A nanobody against the bacterial UPF0235 protein ENI97_07725

A proline, the second of an adjacent pair in a proline-rich loop, marks this site on the target, the bacterial UPF0235 protein ENI97_07725. Its ring offers a rigid, nonpolar surface, and the backbone around it offers hydrogen bonds.

The target sequence is: MSANWYRWQDDTLTLWLRVQPKASRDEIIGPSDDGQRGMSLKIRITAPPVDGQANTQLIKFLAKSFGVAKSRVRIVAGDNGRHKQVRIHSPTRLPPTVPPAE

The binder, a nanobody, starts as: QVKLQESGGGLVQPGESLTLSCAVSVRDFSKYHLGWYRQAPGKQREMVASISSDGIGAYLDSVKGRFTVSRDNTKNTVKLQMNSLKPEDTAIYYCNAHYATIPRKKGYWGQGTQVTVSS

Here is the predicted structure of the unmutated complex.
Amino acid sequence: MSANWYRWQDDTLTLWLRVQPKASRDEIIGPSDDGQRGMSLKIRITAPPVDGQANTQLIKFLAKSFGVAKSRVRIVAGDNGRHKQVRIHSPTRLPPTVPPAE
Amino acid sequence: QVKLQESGGGLVQPGESLTLSCAVSVRDFSKYHLGWYRQAPGKQREMVASISSDGIGAYLDSVKGRFTVSRDNTKNTVKLQMNSLKPEDTAIYYCNAHYATIPRKKGYWGQGTQVTVSS
């Protein structure tokens, strides 16, 4: 069974995110319908969407949430938009919305 | 062997309710995140609801207020209460369990139960 908000390739987890900046707290909301993109993982980030601040906070938040150093979290597409593709190498924790590899 | 067994699906009319249940035969059930997914013909699988090992529920926007997920750590079950059902809720519903803190530990999926909402 496949989903389009996450994908595993060996120990690397790819996430397709929809990021809501300027939130009251950082949190993973869950899968959300993203139109023709399919499903994205909706995430709220406290930082404003200026000068890379949202990207910096997103990387910090994901590193903490998935239990890795920030260097293991990379934004690989969508750097300037709300729709981002992120890779996380060898996570040590998973949220309920992201199952492990099958 | 780990088994996830869904029950409670069926044919109902719009506006009616169903309760899905999933029995999960793992040790240390309380350490698992649990979820309900659905897939309609010709559509991609979508997560409907999840409940963390700590008991925190989350929902797909289109089911918020109508669906409620719950878990019982003494009976090793997760339930999905589905109220005010609509034809667009028609799908095969699957339960899922995965370990919260060991991502390489295999997750588990049920075989699914059909929910059909028709006028």

All structures and binding outcomes here come from computation, and none is measured. Numbering is sequential along each chain and follows no antibody scheme.

That proline is the target's Pro96, and the binder's His33 (CDR1), Ser50 (CDR2) and His98 (CDR3) all rest against it. Binder His33 and Ala100 hydrogen-bond to the backbone of target Leu94. Each candidate is made from and compared with the current lead, the best binder so far, which at first is the starting design.

Does the candidate with p.Ser50Asp, p.Ala58Ser, p.Ala100Gly and p.Pro103Ser represent an improvement in binding? No, a large regression is predicted. In the lead's CDR2, Ser50 meets target Pro96 and Ala58 grazes target Ile29. In its CDR3, Ala100 bonds to target Leu94 and Pro103 lies against target Thr92, Arg93 and Leu94. The candidate cannot be placed reliably. A charge beside proline or a floppier CDR3 could be responsible, but no mutation is isolated.

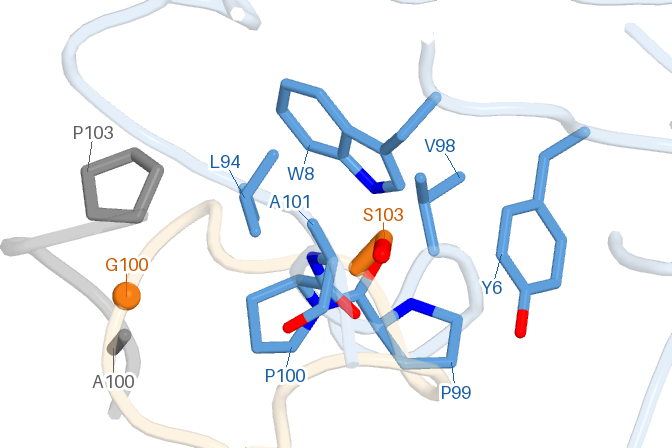
Mutations p.Pro103Ser and p.Ala100Gly are laid onto the lead's pose, with old side chains gray, new ones orange and target residues, including Leu94 and Val98, blue. In every panel, a dashed line is a polar contact in that particular model; the description keeps to bonds found in a majority of the models.

What happens to binding with p.His33Phe? It likely falls sharply. Binder His33 bonds to the backbone of target Leu94 and touches target Pro95 and Pro96, whereas the candidate has no dependable pose. Phenylalanine's ring is larger and cannot make that hydrogen bond, and either difference may explain the loss.

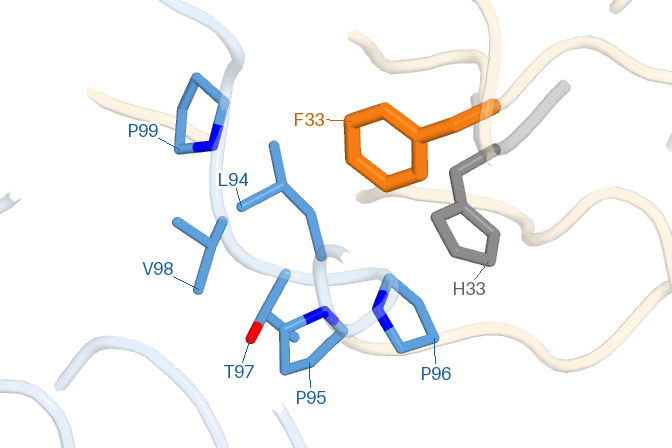
Mutation p.His33Phe is shown beside target Leu94, Pro95 and Pro96.

Would p.Ser50Asn, p.Ser52Arg, p.Ala100Glu and p.Ile102Leu be a step backward for this binder? Yes, predicted binding worsens greatly. The lead's two serines sit by target Pro96, its Ala100 bonds to target Leu94, and its Ile102 brushes target Thr92. No trustworthy complex emerges, perhaps because larger side chains crowd the proline.

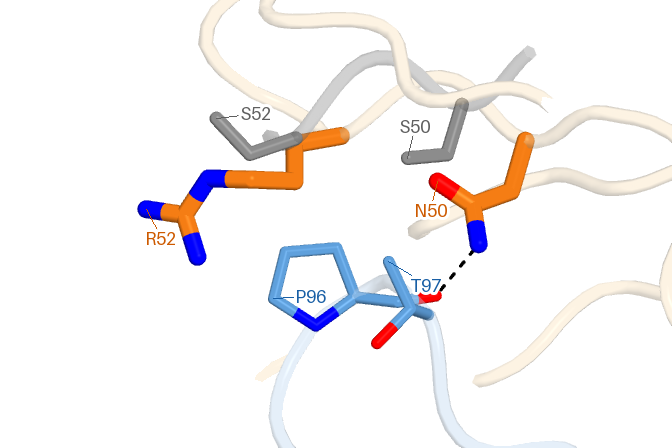
Mutations p.Ser52Arg and p.Ser50Asn are shown with target Pro96 and Thr97.

Is binding lower or higher after p.Gly107Gln? Higher, by prediction. In CDR3, Gly107 hardly reaches target Pro100, while glutamine lies against it and hydrogen-bonds to target Glu102. The pose also shifts: framework Leu60 and Asp61 engage target Pro31, and binder Lys64 nears the like-charged target Arg44. Binder His98 loses its bond to target Pro95, and binder Pro103 leaves target Leu94. The gain may reflect both the longer side chain and the shift. This candidate becomes the current lead.

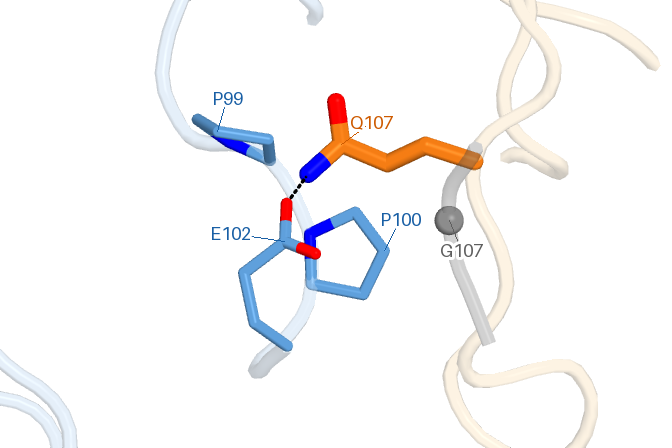
Mutation p.Gly107Gln is shown with target Pro99, Pro100 and Glu102.

Do p.His33Phe, p.Ser52Ala, p.Tyr59Trp and p.Lys106Thr together improve binding? No, the prediction is a severe regression. In the lead, these positions respectively bond to target Leu94, rest on Pro96, pair with the Ile29 backbone and skim Pro100. The candidate's contacts are uncertain. Since p.His33Phe is damaging alone, it may be enough to explain this.

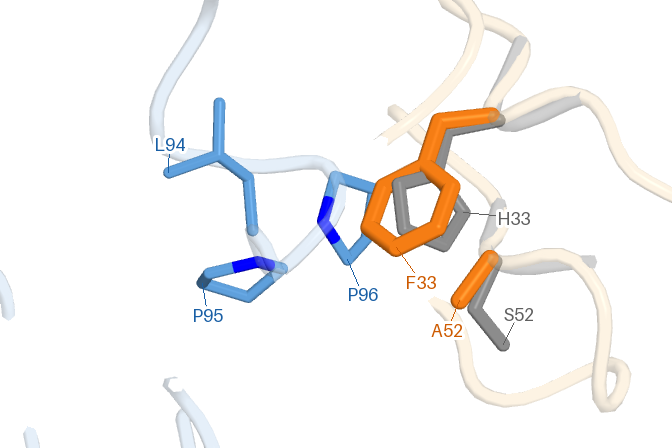
Mutations p.His33Phe and p.Ser52Ala are laid onto the lead's pose near target Leu94, Pro95 and Pro96.

What does p.Tyr59Arg do to binding? It likely raises it. Tyrosine and arginine at this CDR2 position make the same backbone-to-backbone hydrogen bond with Ile29 in a target strand, so the contacts do not explain the gain. Arg59 is carried forward.

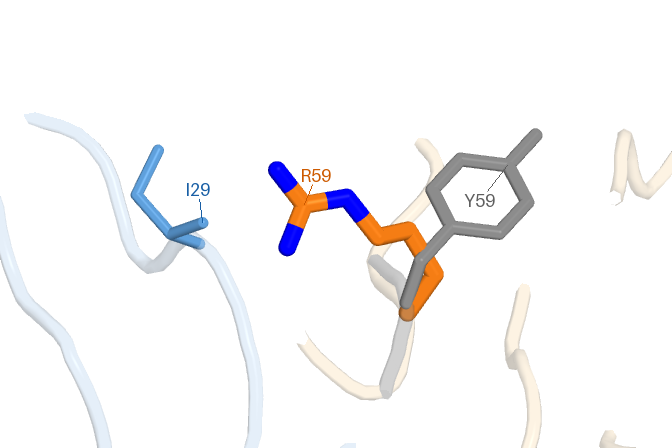
Mutation p.Tyr59Arg is shown next to target Ile29.

Would p.His98Phe be a step backward? No, it is a predicted step forward. In the current lead, His98 rests only on target Pro99 and Pro100, while phenylalanine also reaches target Leu94 and Pro96. A nonpolar aromatic face probably suits this cluster of leucine and proline rings better than polar histidine does. Phe98 joins the lead.

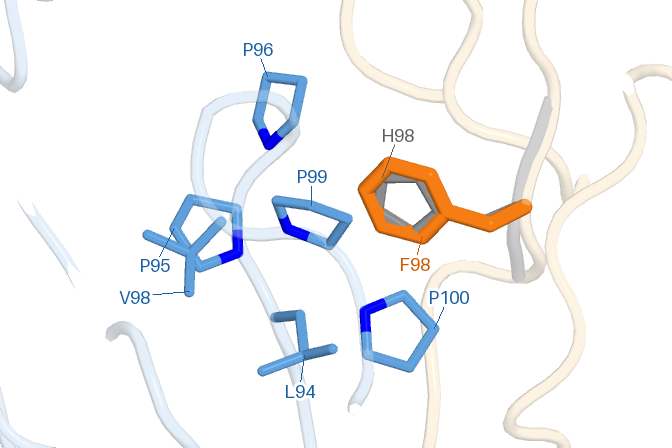
Mutation p.His98Phe is shown among target Leu94, Pro96, Pro99 and Pro100.

Is binding lower or higher after p.Phe98Leu? Much lower, as modelled. Binder Phe98 spans the target loop from Leu94 to Pro100, and with leucine no reliable pose is found. Leucine is also hydrophobic, which suggests that the ring's size and flatness matter.

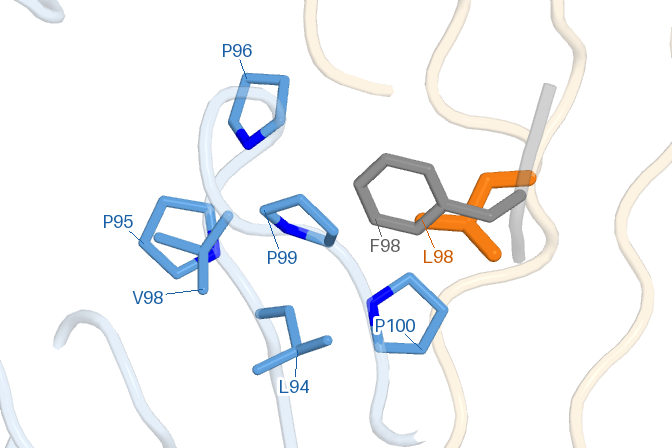
Mutation p.Phe98Leu is shown with target Leu94, Pro96, Pro99 and Pro100.

Does p.Thr101Tyr represent an improvement? No, predicted binding is neither better nor worse. In CDR3, Thr101 only grazes target Thr92 and Arg93, and tyrosine settles against that arginine. The added contact apparently brings little, and the lead keeps threonine.

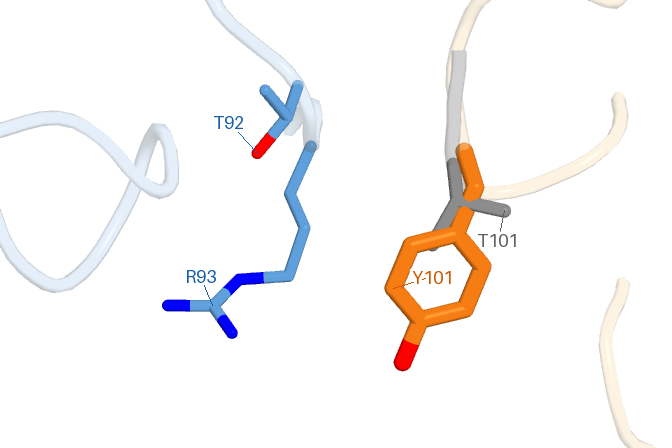
Mutation p.Thr101Tyr is shown beside target Thr92 and Arg93.

What happens to binding with p.Ser50Val, p.Phe98Tyr, p.Thr101Glu and p.Gln107Ile? It likely goes down. Binder Val50 adds contact with target Thr97, binder Ile107 adds target Glu102, and binder Glu101 stays peripheral. The new Tyr98 hydrogen-bonds to the backbone of target Pro95 and Pro96 but gives up target Leu94. Elsewhere, binder Arg59 and Asp61 lose their backbone bonds to target Ile29 and Pro31, and the aspartate loses its salt bridge to target Lys42. These losses plausibly outweigh the additions, though no single mutation can be blamed.

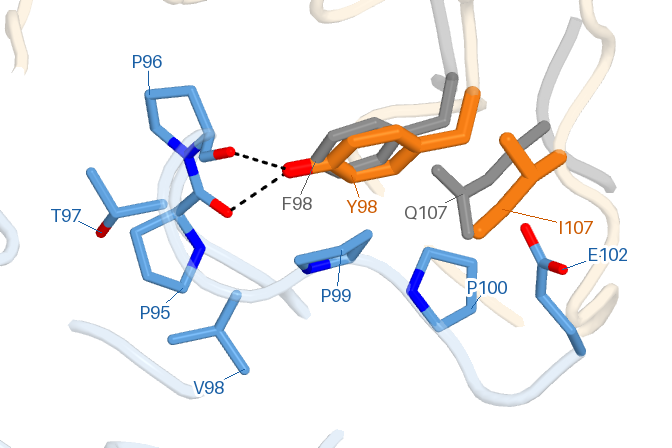
Mutations p.Phe98Tyr and p.Gln107Ile are shown with target Pro95, Pro96, Pro100 and Glu102.

Would p.Ser50Val, p.Ile51Leu, p.Phe98Tyr and p.Ala100Trp set the binder back? Yes, computed binding is far worse. The lead's Ser50 and Phe98 touch target Pro96, its Ile51 only just reaches that ring, and its Ala100 bonds to target Leu94. The candidate has no credible placement. Tryptophan may be too bulky where the backbones meet, and tyrosine's hydroxyl may suit the nonpolar cluster poorly.

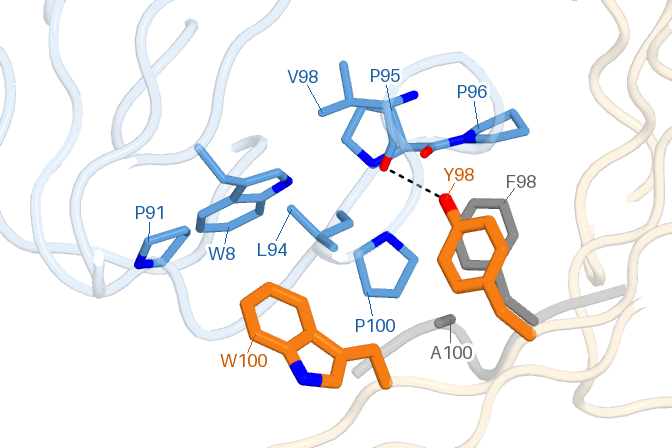
Mutations p.Phe98Tyr and p.Ala100Trp are shown with target Trp8, Pro91, Leu94 and Pro96.

Is binding lower or higher after p.Ile51Leu, p.Ala58Asn, p.Phe98Tyr and p.Gln107Arg? It is predicted to be far lower. The lead's Ile51 and Ala58 make only glancing contacts, while its Phe98 and Gln107 both lie on target Pro99 and Pro100. The new contacts cannot be established. Binder Tyr98 is a recurring suspect, but it has not been tested alone.

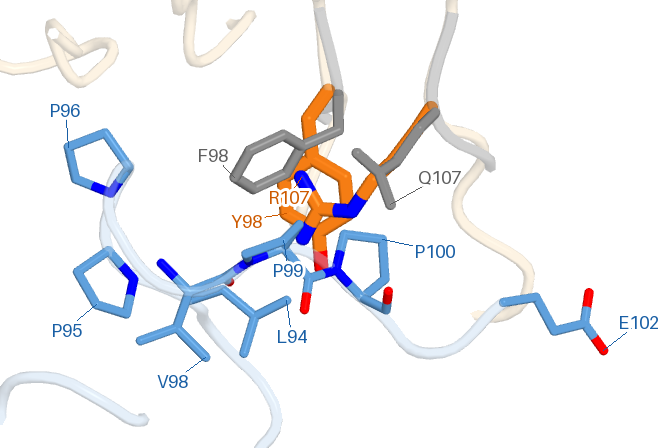
Mutations p.Phe98Tyr and p.Gln107Arg are laid onto the lead's pose near target Pro96, Pro99, Pro100 and Glu102.

Does p.Ile56Gly improve binding? No, a regression is expected. Both residues at this CDR2 position make only marginal contact with target Pro96, so the interface offers no explanation. Glycine might loosen the binder's own loop.

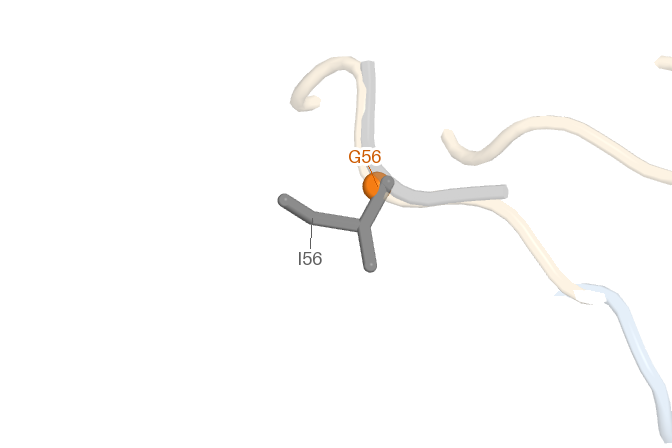
Mutation p.Ile56Gly is shown with no target residue near enough to draw.

What happens to binding with p.His33Asn, p.Ser50Gly, p.Arg59Tyr and p.Ile102Val? It likely goes up. Binder Asn33 keeps the bond to target Leu94 and the contact with Pro96, though not Pro95, so an amide seems able to stand in for histidine. Binder Gly50 scarcely meets target Pro96, and the restored Tyr59 keeps the backbone bond to target Ile29, which binder Lys64 now also touches. Binder Val102 retains isoleucine's backbone bond and packing with target Thr92 but drops target Pro91 and Leu94. Smaller side chains may let the loop seat better, although no one mutation can take the credit. All four pass into the current lead.

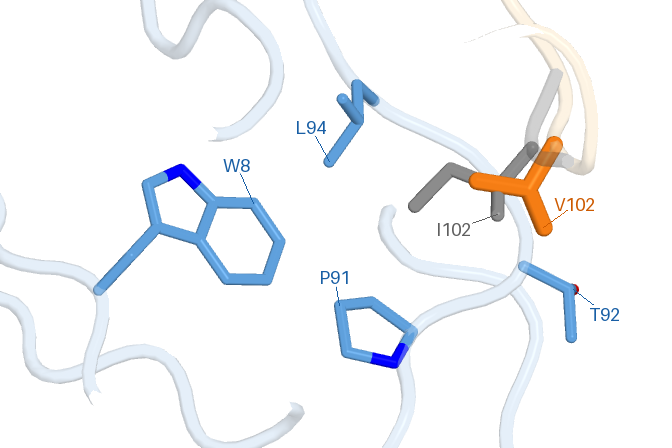
Mutation p.Ile102Val is shown with target Trp8, Pro91, Thr92 and Leu94.

Would p.Gln107Glu be a step backward? No, the prediction is more like standing still. Binder Gln107 touches target Pro99 and Pro100, and the similarly shaped glutamate keeps only the first. The charge appears tolerated, but the lead retains glutamine.

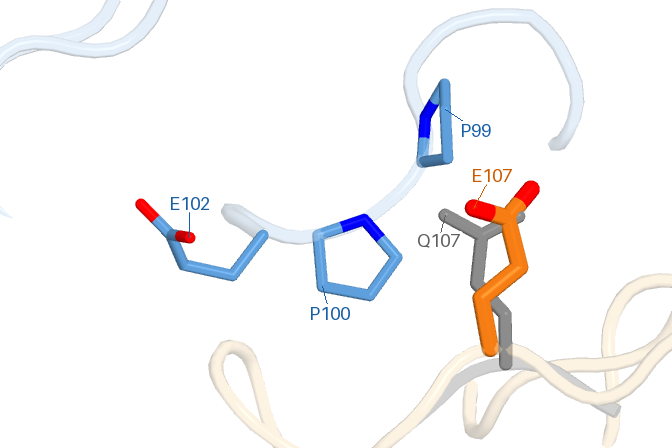
Mutation p.Gln107Glu is shown with target Pro99, Pro100 and Glu102.

Is binding lower or higher after p.Ile51Thr, p.Ser52Thr, p.Phe98Leu and p.Thr101Val? Far lower, by computation. The lead's Ile51 and Thr101 are marginal, its Ser52 rests on target Pro96, and its Phe98 covers target Leu94, Pro96, Val98, Pro99 and Pro100. No convincing pose results. Losing the aromatic ring is the likeliest cause, given its earlier effect alone.

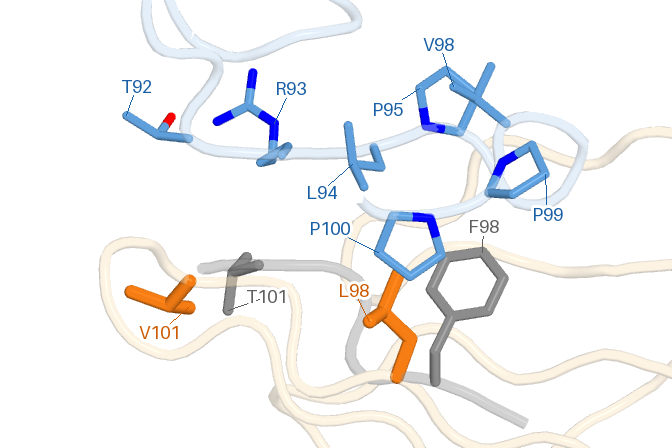
Mutations p.Phe98Leu and p.Thr101Val are shown with target Thr92, Arg93, Leu94 and Pro100.

Does p.Lys106His represent an improvement? No, modelled binding is about the same. Either residue at this CDR3 position merely skims target Pro100, so there is probably little to gain or lose. Lysine stays.

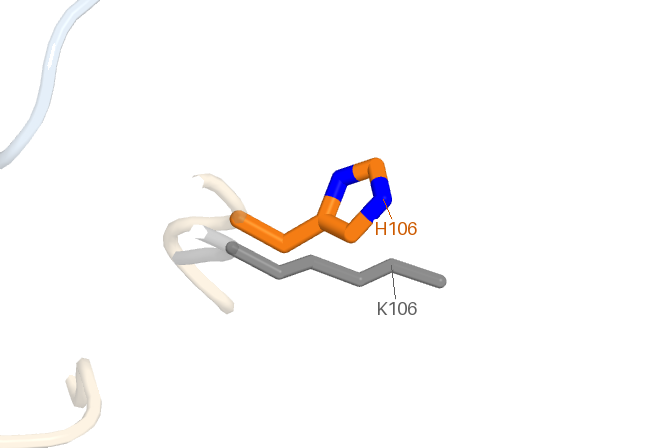
Mutation p.Lys106His is shown without target residues, as none lies close enough.

What happens to binding when p.Phe98Leu is made in the current lead? It likely drops steeply. Leucine still meets target Leu94 and Pro100 but misses Pro96, Val98 and Pro99. Binder Met47 also loses target Trp5, and binder Gln107 loses target Pro99. The phenyl ring thus seems both to span the loop and to steady contacts elsewhere.

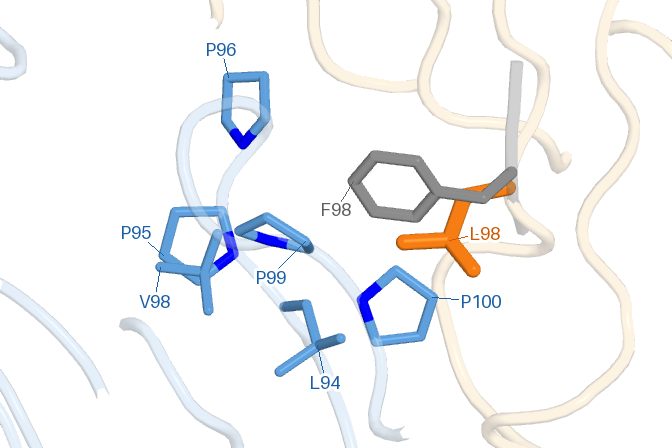
Mutation p.Phe98Leu is shown among target Leu94, Pro96, Val98, Pro99 and Pro100.

The best design overall carries p.His33Asn, p.Ser50Gly, p.His98Phe, p.Ile102Val and p.Gly107Gln, with position 59 back at tyrosine. It is predicted to bind far better than the start, through a confidently modelled interface.

Its sequence is: QVKLQESGGGLVQPGESLTLSCAVSVRDFSKYNLGWYRQAPGKQREMVAGISSDGIGAYLDSVKGRFTVSRDNTKNTVKLQMNSLKPEDTAIYYCNAFYATVPRKKQYWGQGTQVTVSS

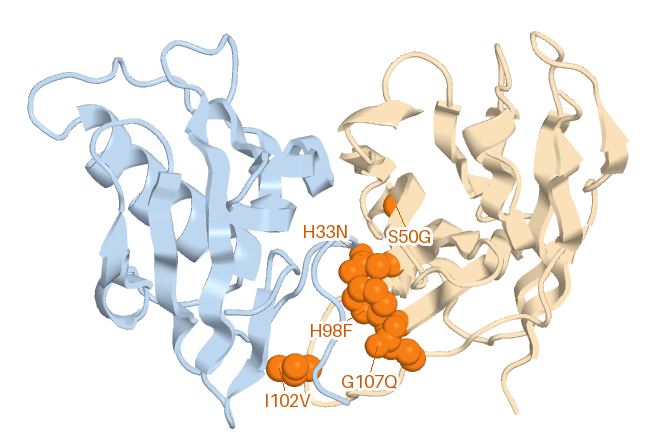
The final complex shows the target in pale blue and the binder in pale orange, with side chains that differ from the start as orange spheres.

The predictions favor a binder that covers the target's proline-rich loop and hydrogen-bonds to its backbone. They favor phenylalanine at binder position 98, a compact hydrogen-bond donor such as asparagine or histidine at 33, and glutamine or glutamate at 107 to reach the prolines. The backbones of binder Ala100 and Val102 hold target Leu94 and Thr92, while those of binder Tyr59 and Asp61 hold target Ile29 and Pro31. Salt bridges join binder Asp61 to target Lys42 and binder Lys105 to target Asp11. Small residues at binder positions 50, 52 and 100 fit the best design, though the evidence comes only from combined mutations. The predictions argue against leucine at 98, phenylalanine at 33 and glycine at 56, and less certainly against tyrosine at 98 or extra loop contacts that come at the cost of the bonds to the target's strand.